Round-by-round mutations in a 74-residue minibinder against peptide deformylase

The target is peptide deformylase from Hydrogenovibrio crunogenus.

Target sequence: MDKLDIVLYPDEGLREVCKPVPEMTDELDKLIDEMFYTMYDAPGIGLAAPQVAVQQRLIVVDISETKDEPIALLNPEIIKTAGKITWEEGCLSIPGIYAKVDRPSDILVRGMDRDGKTIEFEANELLAVCIQHEIDHLNGKLFIDHLSGLKRTRAIQKFKKEMAEQANS
Starting binder: GREEQRRVVERILRRMGISPEDAYKQYEGAGEFFEDLEEVAEDYLPPEEFREARRQIRRILRELEEEGYDFLEQ

A model of the two together, with the target as the first chain:
């Protein structure tokens, strides 16, 4: 199985609002497998379709250490939120950059699974953070958008410097 | 005064390559801004320059408390 190329910040595709998926298809089912493979190989615990240049509302998540609790959601929607948590987030599309982000600690999320069935479940802590992070991608939002001005600017400066140094090495 | 305080902040920001316009975004008040400024300056500046920046940041905070105006307001 071939890895998908991961789109990197500041690519404009990361800022687009993704289109809903009307129904499950064989092509999407294959894409889900490719997205999981890409996510696990990177490594990461979440990946959204725009990060692999597909502007559709699809996310994959697996927060387990053993890589055996995969979740794929199409048209994911947060129905309710509660609580607060601060988590140090990173993003495969902004490699090497990590920052603390505040989010609801508990969510009720709804979406379509790989079998085309509508499902609804509660997520908390890391799973809640991860799902919200991936849903942000579907709306053209990146985790750095949650940072205040000094911290956001510094994170972007550090990313650009690291990318420039890698190009010269 | 206000003009001097702004020049000091702008000097610190320029040393770190940060535009004042970008720096002030998404802050609810001066306290939050200056806490972040000290933290970012500590991460970026050489120790001697950081110690001077910290002195200036803490002086400005004391002055703002005494004057009672919000540094981030126009």
């Amino acid at each position: 199985m071939d890895k998908l190329d991961i789109v990197l910040y500041p690519d404009e595709g990361l800022r687009e609002v993704c289109k809903p998926v009307p129904e499950m298809t064989d092509e999407l089912d294959k894409l889900i497998d490719e997205m999981f493979y890409t996510m696990y190989d990177a490594p990461g615990i979440g990946l959204a379709a725009p990060q692999v240049a597909v502007q559709q509302r699809l996310i994959v998540v697996d927060i387990s250490e053993t890589k055996d609790e995969p979740i794929a959601l199409l048209n994911p929607e947060i129905i309710k939120t509660a609580g607060k948590i601060t988590w140090e987030e990173g993003c495969l599309s902004i490699p090497g950059i990590y920052a603390k982000v505040d989010r609801p600690s508990d969510i009720l999320v709804r979406g379509m699974d790989r079998d085309g069935k509508t499902i609804e479940f509660e997520a908390n802590e890391l799973l809640a953070v991860c799902i919200q992070h991936e849903i942000d991608h579907l709306n053209g939002k990146l985790f750095i958008d949650h940072l205040s001005g000094l911290k956001r600017t510094r994170a972007i400066q550090k990313f650009k410097k690291e990318m420039a140094e890698q190009a010269n090495s | 005064g206000r003009e001097e305080q702004r020049r000091v902040v702008e000097r610190i920001l320029r040393r770190m390559g940060i535009s004042p316009e970008d720096a002030y975004k998404q802050y609810e008040g001066a306290g939050e801004f200056f806490e972040d400024l000290e933290e970012v300056a500590e991460d970026y500046l050489p120790p001697e320059e950081f110690r001077e920046a910290r002195r200036q940041i803490r002086r400005i905070l004391r002055e703002l408390e005494e004057e009672g105006y919000d540094f981030l307001e126009q």

Every structure and every outcome below was computed, not measured: a prediction model's view of the interface decided each comparison, and no assay was run.

Round 1 was A30G, made on the starting binder. Ala30 sat in the binder's second helix and had no steady contact with the target. Status of A30G: predicted affinity fell far below that of the current lead, so Ala30 stayed. The model could not place Gly30 reliably. With no contact to lose, the interface doesn't explain the drop; glycine makes helices more flexible, which may have been the problem.

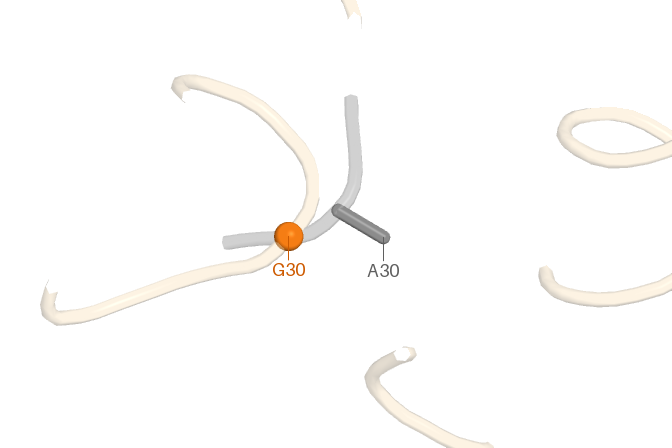
Close-up of A30G, with the old side chain in gray and the new one in orange; target residues are blue in these views, but none is close enough to appear here. In every panel, a dashed line is a polar contact in that particular model; some don't hold up in repeat predictions, and the text doesn't count them.

Round 2 was Y27F, again on the starting binder. Tyr27, in a loop, hydrogen-bonded to the target's Ser148 and packed against Ser148 and Leu150. The Y27F form of the binder was predicted to grip the target about as tightly, and the lead was unchanged. Phe27 had no steady contact of its own, having no hydroxyl to offer Ser148. The binder shifted, though, and its Met16 now packed on the target's Leu150 and Thr153, which may have made up for the loss.

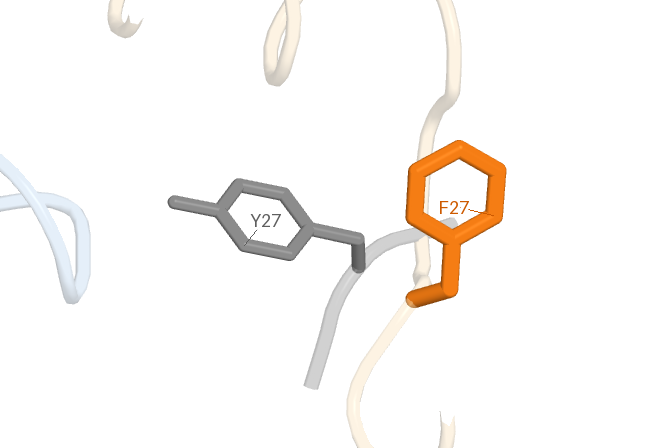
Close-up of Y27F, with the old binder laid onto the new pose and no target residue near enough to be drawn.

Round 3 was D36N. Asp36, on the second helix, hydrogen-bonded to the target's Ser148 and both packed against and formed a salt bridge with its Lys151. Against the target, the D36N form was predicted to perform far worse than the current lead, and Asp36 was kept. The model gave no dependable placement for Asn36. Asparagine is close to aspartate in size but carries no charge, so losing the attraction to Lys151 is the likeliest reason.

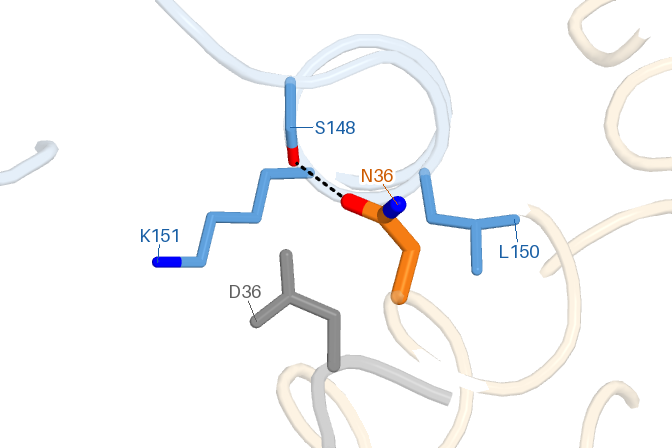
Close-up of D36N beside the target's Ser148, Leu150 and Lys151.

Round 4 was Q26A. The side chain of Gln26, in the loop before the second helix, hydrogen-bonded to the backbone of the target's Asp145 and packed on Ser148. In comparison to the current lead, the binder carrying Q26A showed essentially no change in predicted affinity, so Gln26 stayed. Ala26 packed on Gly149 instead, and the binder shifted: its Leu13 reached Leu150 and its Ile18 reached Arg154. Those new contacts probably offset the lost polar one.

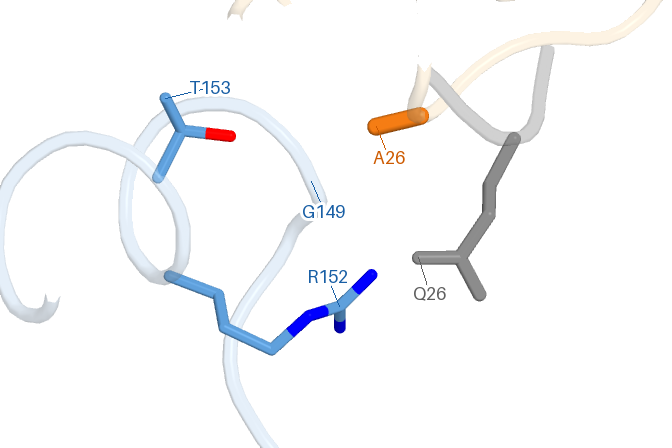
Close-up of Q26A, with the old binder laid onto the new pose, near the target's Gly149, Arg152 and Thr153.

Round 5 was D43A. Asp43, far along the second helix, made a salt bridge with the target's Arg154. Status of D43A: predicted affinity improved over the current lead, and the mutation was carried forward. Ala43 packed on Gln157 after a shift in pose. Ile18 of the binder gained packing on Gly149, and Lys25 gained a backbone hydrogen bond to Ser148, while the backbone bonds from Met16 and Gly17 to Gln157 disappeared. A plausible reading is that the small, uncharged alanine let the binder settle into a better overall fit, worth more than the salt bridge.

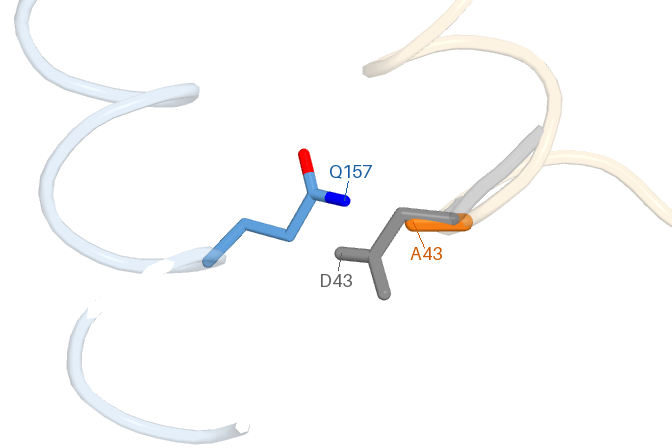
Close-up of D43A, with the old binder laid onto the new pose, beside the target's Gln157.

Round 6 was V40E, on the lead now carrying D43A. Val40, in the second helix, packed against the target's Leu150, Thr153 and Arg154. The V40E form of the binder was predicted to grip the target far less tightly, so valine stayed. Glu40 did form a salt bridge with Arg154 and packed on Leu150 and Lys151, but the whole binder took up a different pose. Glutamate is larger than valine as well as charged, and this spot probably had no room for it.

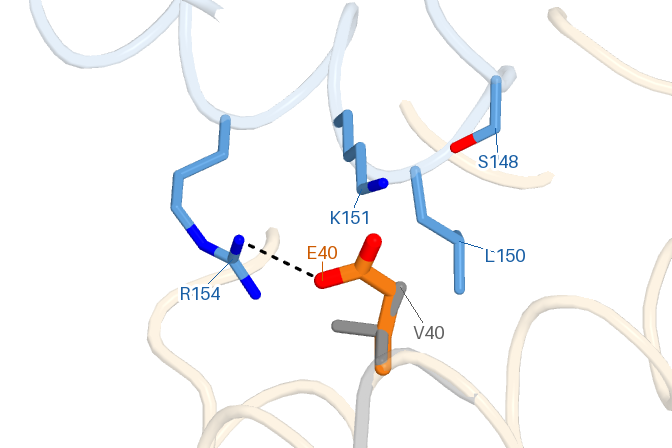
Close-up of V40E, with the old binder laid onto the new pose, near the target's Ser148, Leu150, Lys151 and Arg154.

Round 7 was K25R. Lys25, in the loop, packed on the target's Ser148 and hydrogen-bonded to it through its own backbone. Against the target, the K25R form was predicted to perform better than the current lead, and it became the new one. Arg25 kept both contacts, and its side chain added hydrogen bonds to the backbone of His146 and Leu147. Arginine has more hydrogen-bonding groups than lysine, which likely accounts for the gain.

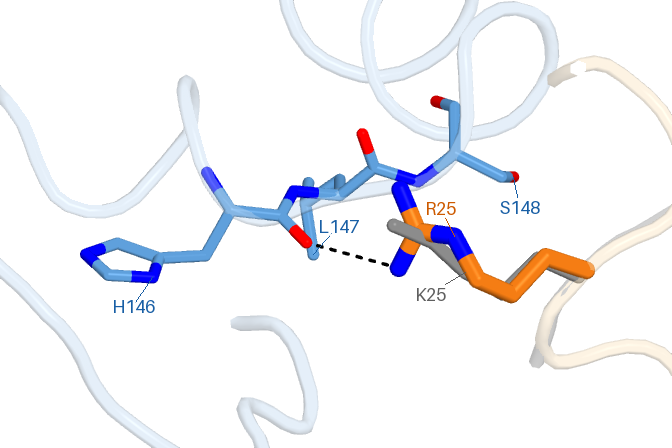
Close-up of K25R beside the target's His146, Leu147 and Ser148.

Round 8 was Y44K, on the lead with D43A and K25R. Tyr44, on the second helix, packed on the target's Thr153 and Gln157. In comparison to the current lead, the binder carrying Y44K showed little or no change in predicted affinity, and tyrosine was kept. Lys44 packed on the same two residues. Both side chains are long, and neither neighbor is charged, so the aromatic ring seems not to be essential here.

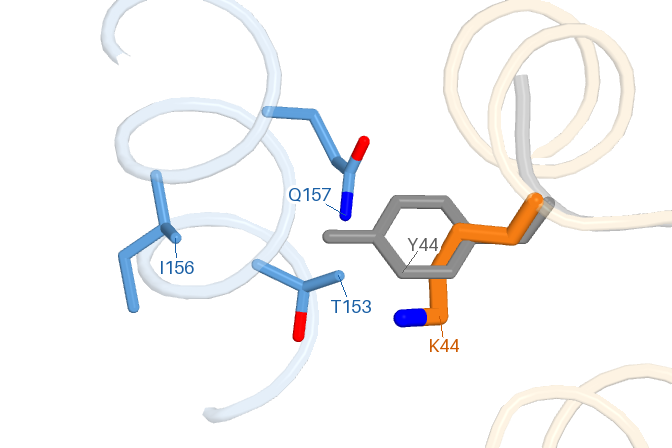
Close-up of Y44K near the target's Thr153, Ile156 and Gln157.

Round 9 was R25Y, which revisited the arginine adopted earlier. Arg25 held the backbone of the target's His146 and Leu147 with its side chain, and Ser148 through packing and a backbone hydrogen bond. Status of R25Y: predicted affinity was about the same as the current lead's, so arginine stayed. Tyr25 kept the Ser148 contacts and hydrogen-bonded to the target's Asp102 instead, though the binder's Asp22 lost its packing on Ser148. One polar reach seems to have stood in for another.

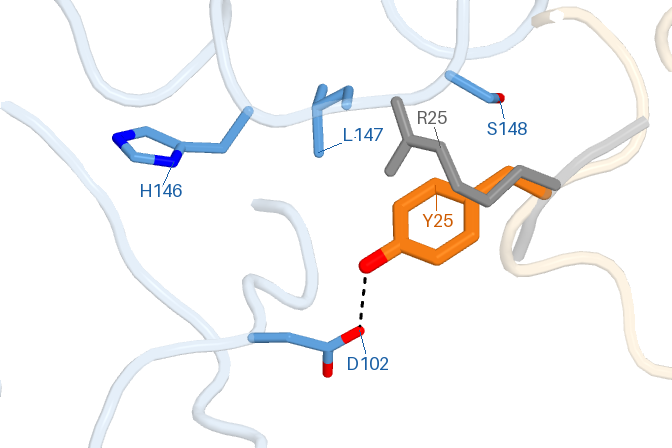
Close-up of R25Y near the target's Asp102, His146, Leu147 and Ser148.

Round 10 was V40I, a milder change at the valine that packed on the target's Leu150, Thr153 and Arg154. The V40I form of the binder was predicted to grip the target far less tightly, and Val40 remained. The model found no trustworthy placement for Ile40. Isoleucine is just as greasy as valine but one carbon larger, so size again looks like the likely issue.

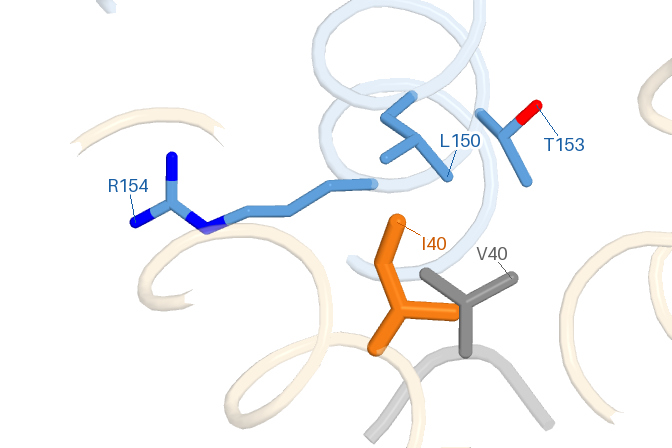
Close-up of V40I beside the target's Leu150, Thr153 and Arg154.

Round 11 was A23F. Ala23, in the loop, only grazed the target's Ser148, Gly149 and Leu150. Against the target, the A23F form was predicted to perform far worse than the current lead, so alanine stayed. Phe23 made no steady contact, and neighboring Asp22 lost its packing on Ser148 and its hydrogen bonds to Gly149. The bulky ring probably pushed this tightly packed loop away from the target.

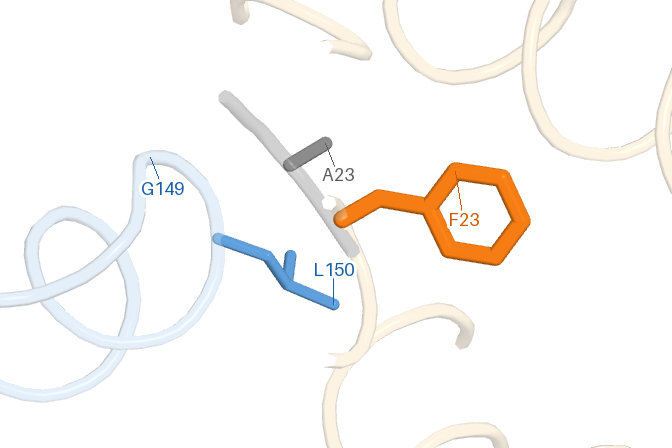
Close-up of A23F near the target's Gly149 and Leu150.

Round 12 was D22H. Asp22, in the same loop, packed on the target's Ser148 and hydrogen-bonded to the backbone of Gly149 through both its side chain and its own backbone. In comparison to the current lead, the binder carrying D22H showed a large loss of predicted affinity, and aspartate was retained. His22 merely brushed Ser148, both bonds to Gly149 were gone, and Arg25 lost its bond to the backbone of Leu147. Histidine is bulkier and lacks aspartate's negative charge, and either could be to blame.

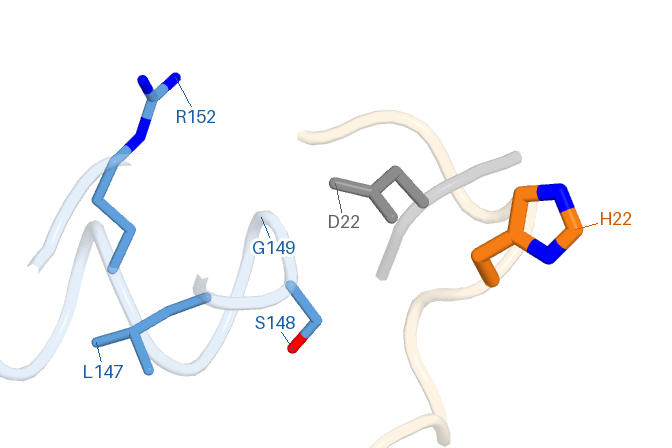
Close-up of D22H near the target's Leu147, Ser148, Gly149 and Arg152.

Round 13 was V40M, at the same valine, still packed on the target's Leu150, Thr153 and Arg154. Status of V40M: predicted affinity dropped far below the current lead's, and Val40 stayed. Again no reliable placement emerged for the new side chain. Methionine is greasy and flexible but longer than valine, which fits the idea of a spot with little spare room.

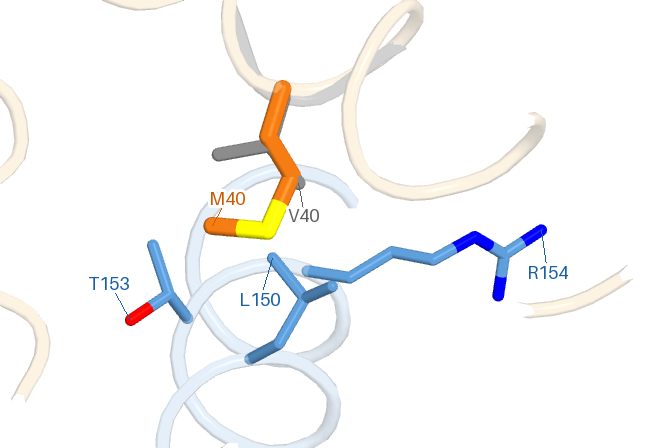
Close-up of V40M, with the variant laid onto the earlier design's pose, beside the target's Leu150, Thr153 and Arg154.

Round 14 was I18Y. Ile18, in the loop after the first helix, packed on the target's Gly149, Leu150 and Thr153. The I18Y form of the binder was predicted to grip the target less tightly, so isoleucine stayed. Tyr18 still packed on Gly149 and Leu150 and hydrogen-bonded to Thr153, and the binder's Glu28 gained a salt bridge with Lys100. Elsewhere, Asp22 lost its backbone bond to Gly149, Glu39 its salt bridge with Arg154, and Ala43 its packing on Gln157. The larger side chain probably disturbed those surroundings.

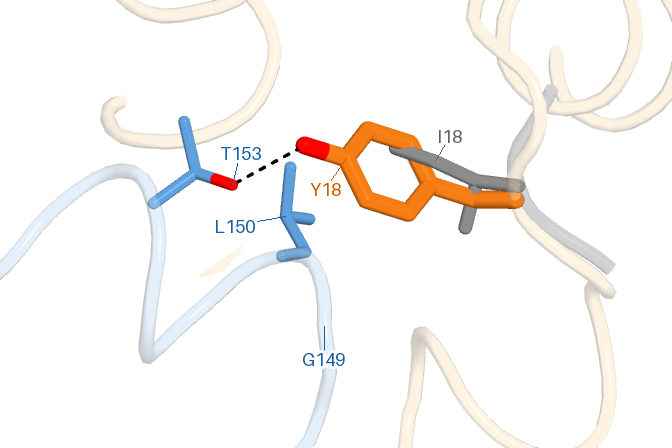
Close-up of I18Y, with the old binder laid onto the new pose, near the target's Gly149, Leu150 and Thr153.

Round 15 was I18A, at the same isoleucine, with the same three target contacts at stake. Against the target, the I18A form was predicted to perform far worse than the current lead, and Ile18 was kept. Ala18 only skimmed Gly149 and Thr153, and Asp22 again lost its backbone bond to Gly149. Alanine is likely too small to fill the space isoleucine occupies.

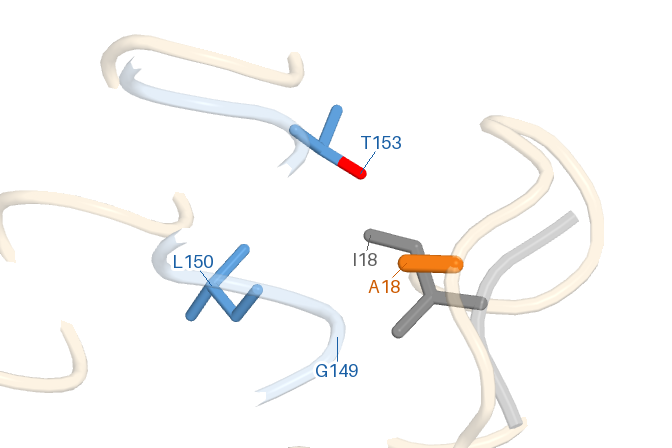
Close-up of I18A beside the target's Gly149, Leu150 and Thr153.

Round 16 was E39I. Glu39, on the second helix, packed on the target's Arg154 and formed a salt bridge with it. In comparison to the current lead, the binder carrying E39I showed a gain in predicted affinity, and it took over as the lead. Ile39 kept the packing on Arg154 but not the salt bridge. The contacts alone don't explain the gain; perhaps a greasy side chain suits the carbon chain of that arginine better.

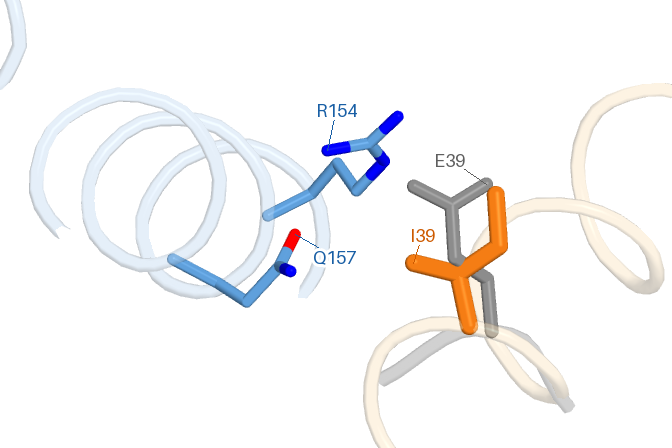
Close-up of E39I near the target's Arg154 and Gln157.

Round 17 was Q26R, on the lead with D43A, K25R and E39I. In this pose, the side chain of Gln26 hydrogen-bonded to the backbone of the target's His146 and Ser148 and packed on Leu147 and Lys151. Status of Q26R: predicted affinity was far lower than the current lead's, so glutamine stayed. Arg26 held no steady contact, the pose shifted, and Arg25 lost its bond to the backbone of Leu147. A long, positively charged side chain close to the target's Lys151 is a likely source of trouble.

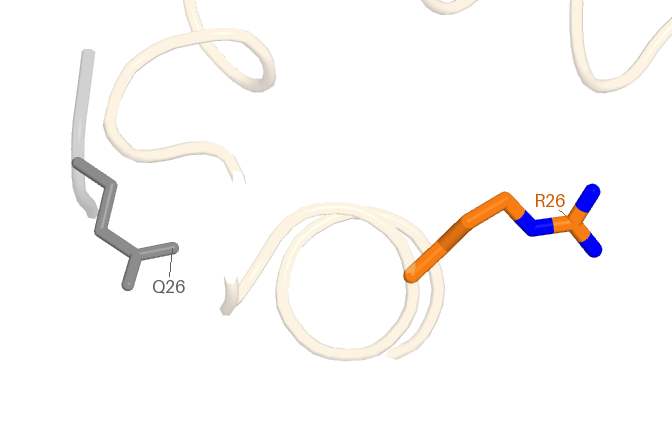
Close-up of Q26R, with the old binder laid onto the new pose and no target residue near enough to be drawn.

The best design overall is therefore the starting binder with D43A, K25R and E39I, and its predicted affinity is far better than the start's.

Final binder: GREEQRRVVERILRRMGISPEDAYRQYEGAGEFFEDLEIVAEAYLPPEEFREARRQIRRILRELEEEGYDFLEQ

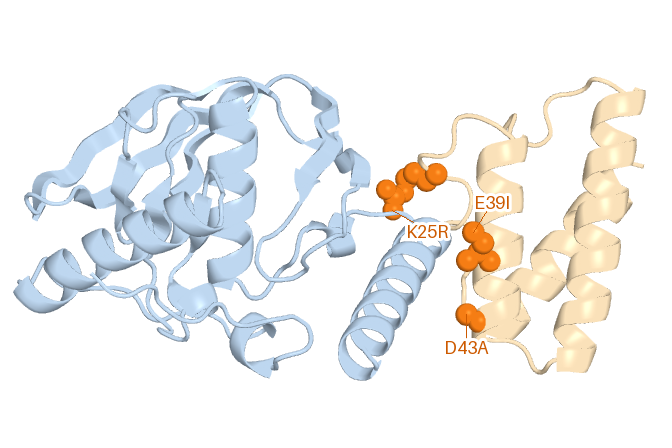
The whole final complex, with the target in pale blue, the binder in pale orange and the side chains that differ from the start as orange spheres.

What do the predictions favor against this target? First, a snug greasy contact around the target's Leu150 and Thr153. Position 40 wants valine: glutamate, isoleucine and methionine, all larger, were each predicted far worse. Position 18 wants a mid-sized greasy side chain such as isoleucine, since alanine lost more than tyrosine did, but both lost. Phe33 and Leu37 also pack on Leu150, though neither was tested.

Second, a close-fitting loop along the target's residues 146 to 149. Keep aspartate at 22 and a small residue at 23, where phenylalanine was costly. Position 25 favors a side chain with polar reach: arginine improved on lysine, and tyrosine matched arginine. Position 26 suits glutamine. Alanine was tolerated there in the starting binder, but arginine is best avoided in the later one. At 27, losing the tyrosine's hydroxyl made little difference in the starting binder.

Third, selective use of charge. Aspartate at 36 appears important, since asparagine was predicted far worse; in the final model it pairs with Arg154. Yet swapping acids for alanine at 43 and isoleucine at 39 was predicted to help, despite losing salt bridges to that same arginine. Position 44 accepts tyrosine or lysine, and position 30 should stay alanine rather than glycine. On these predictions, fit comes before the number of salt bridges, and bulk should be added cautiously wherever the binder already sits close.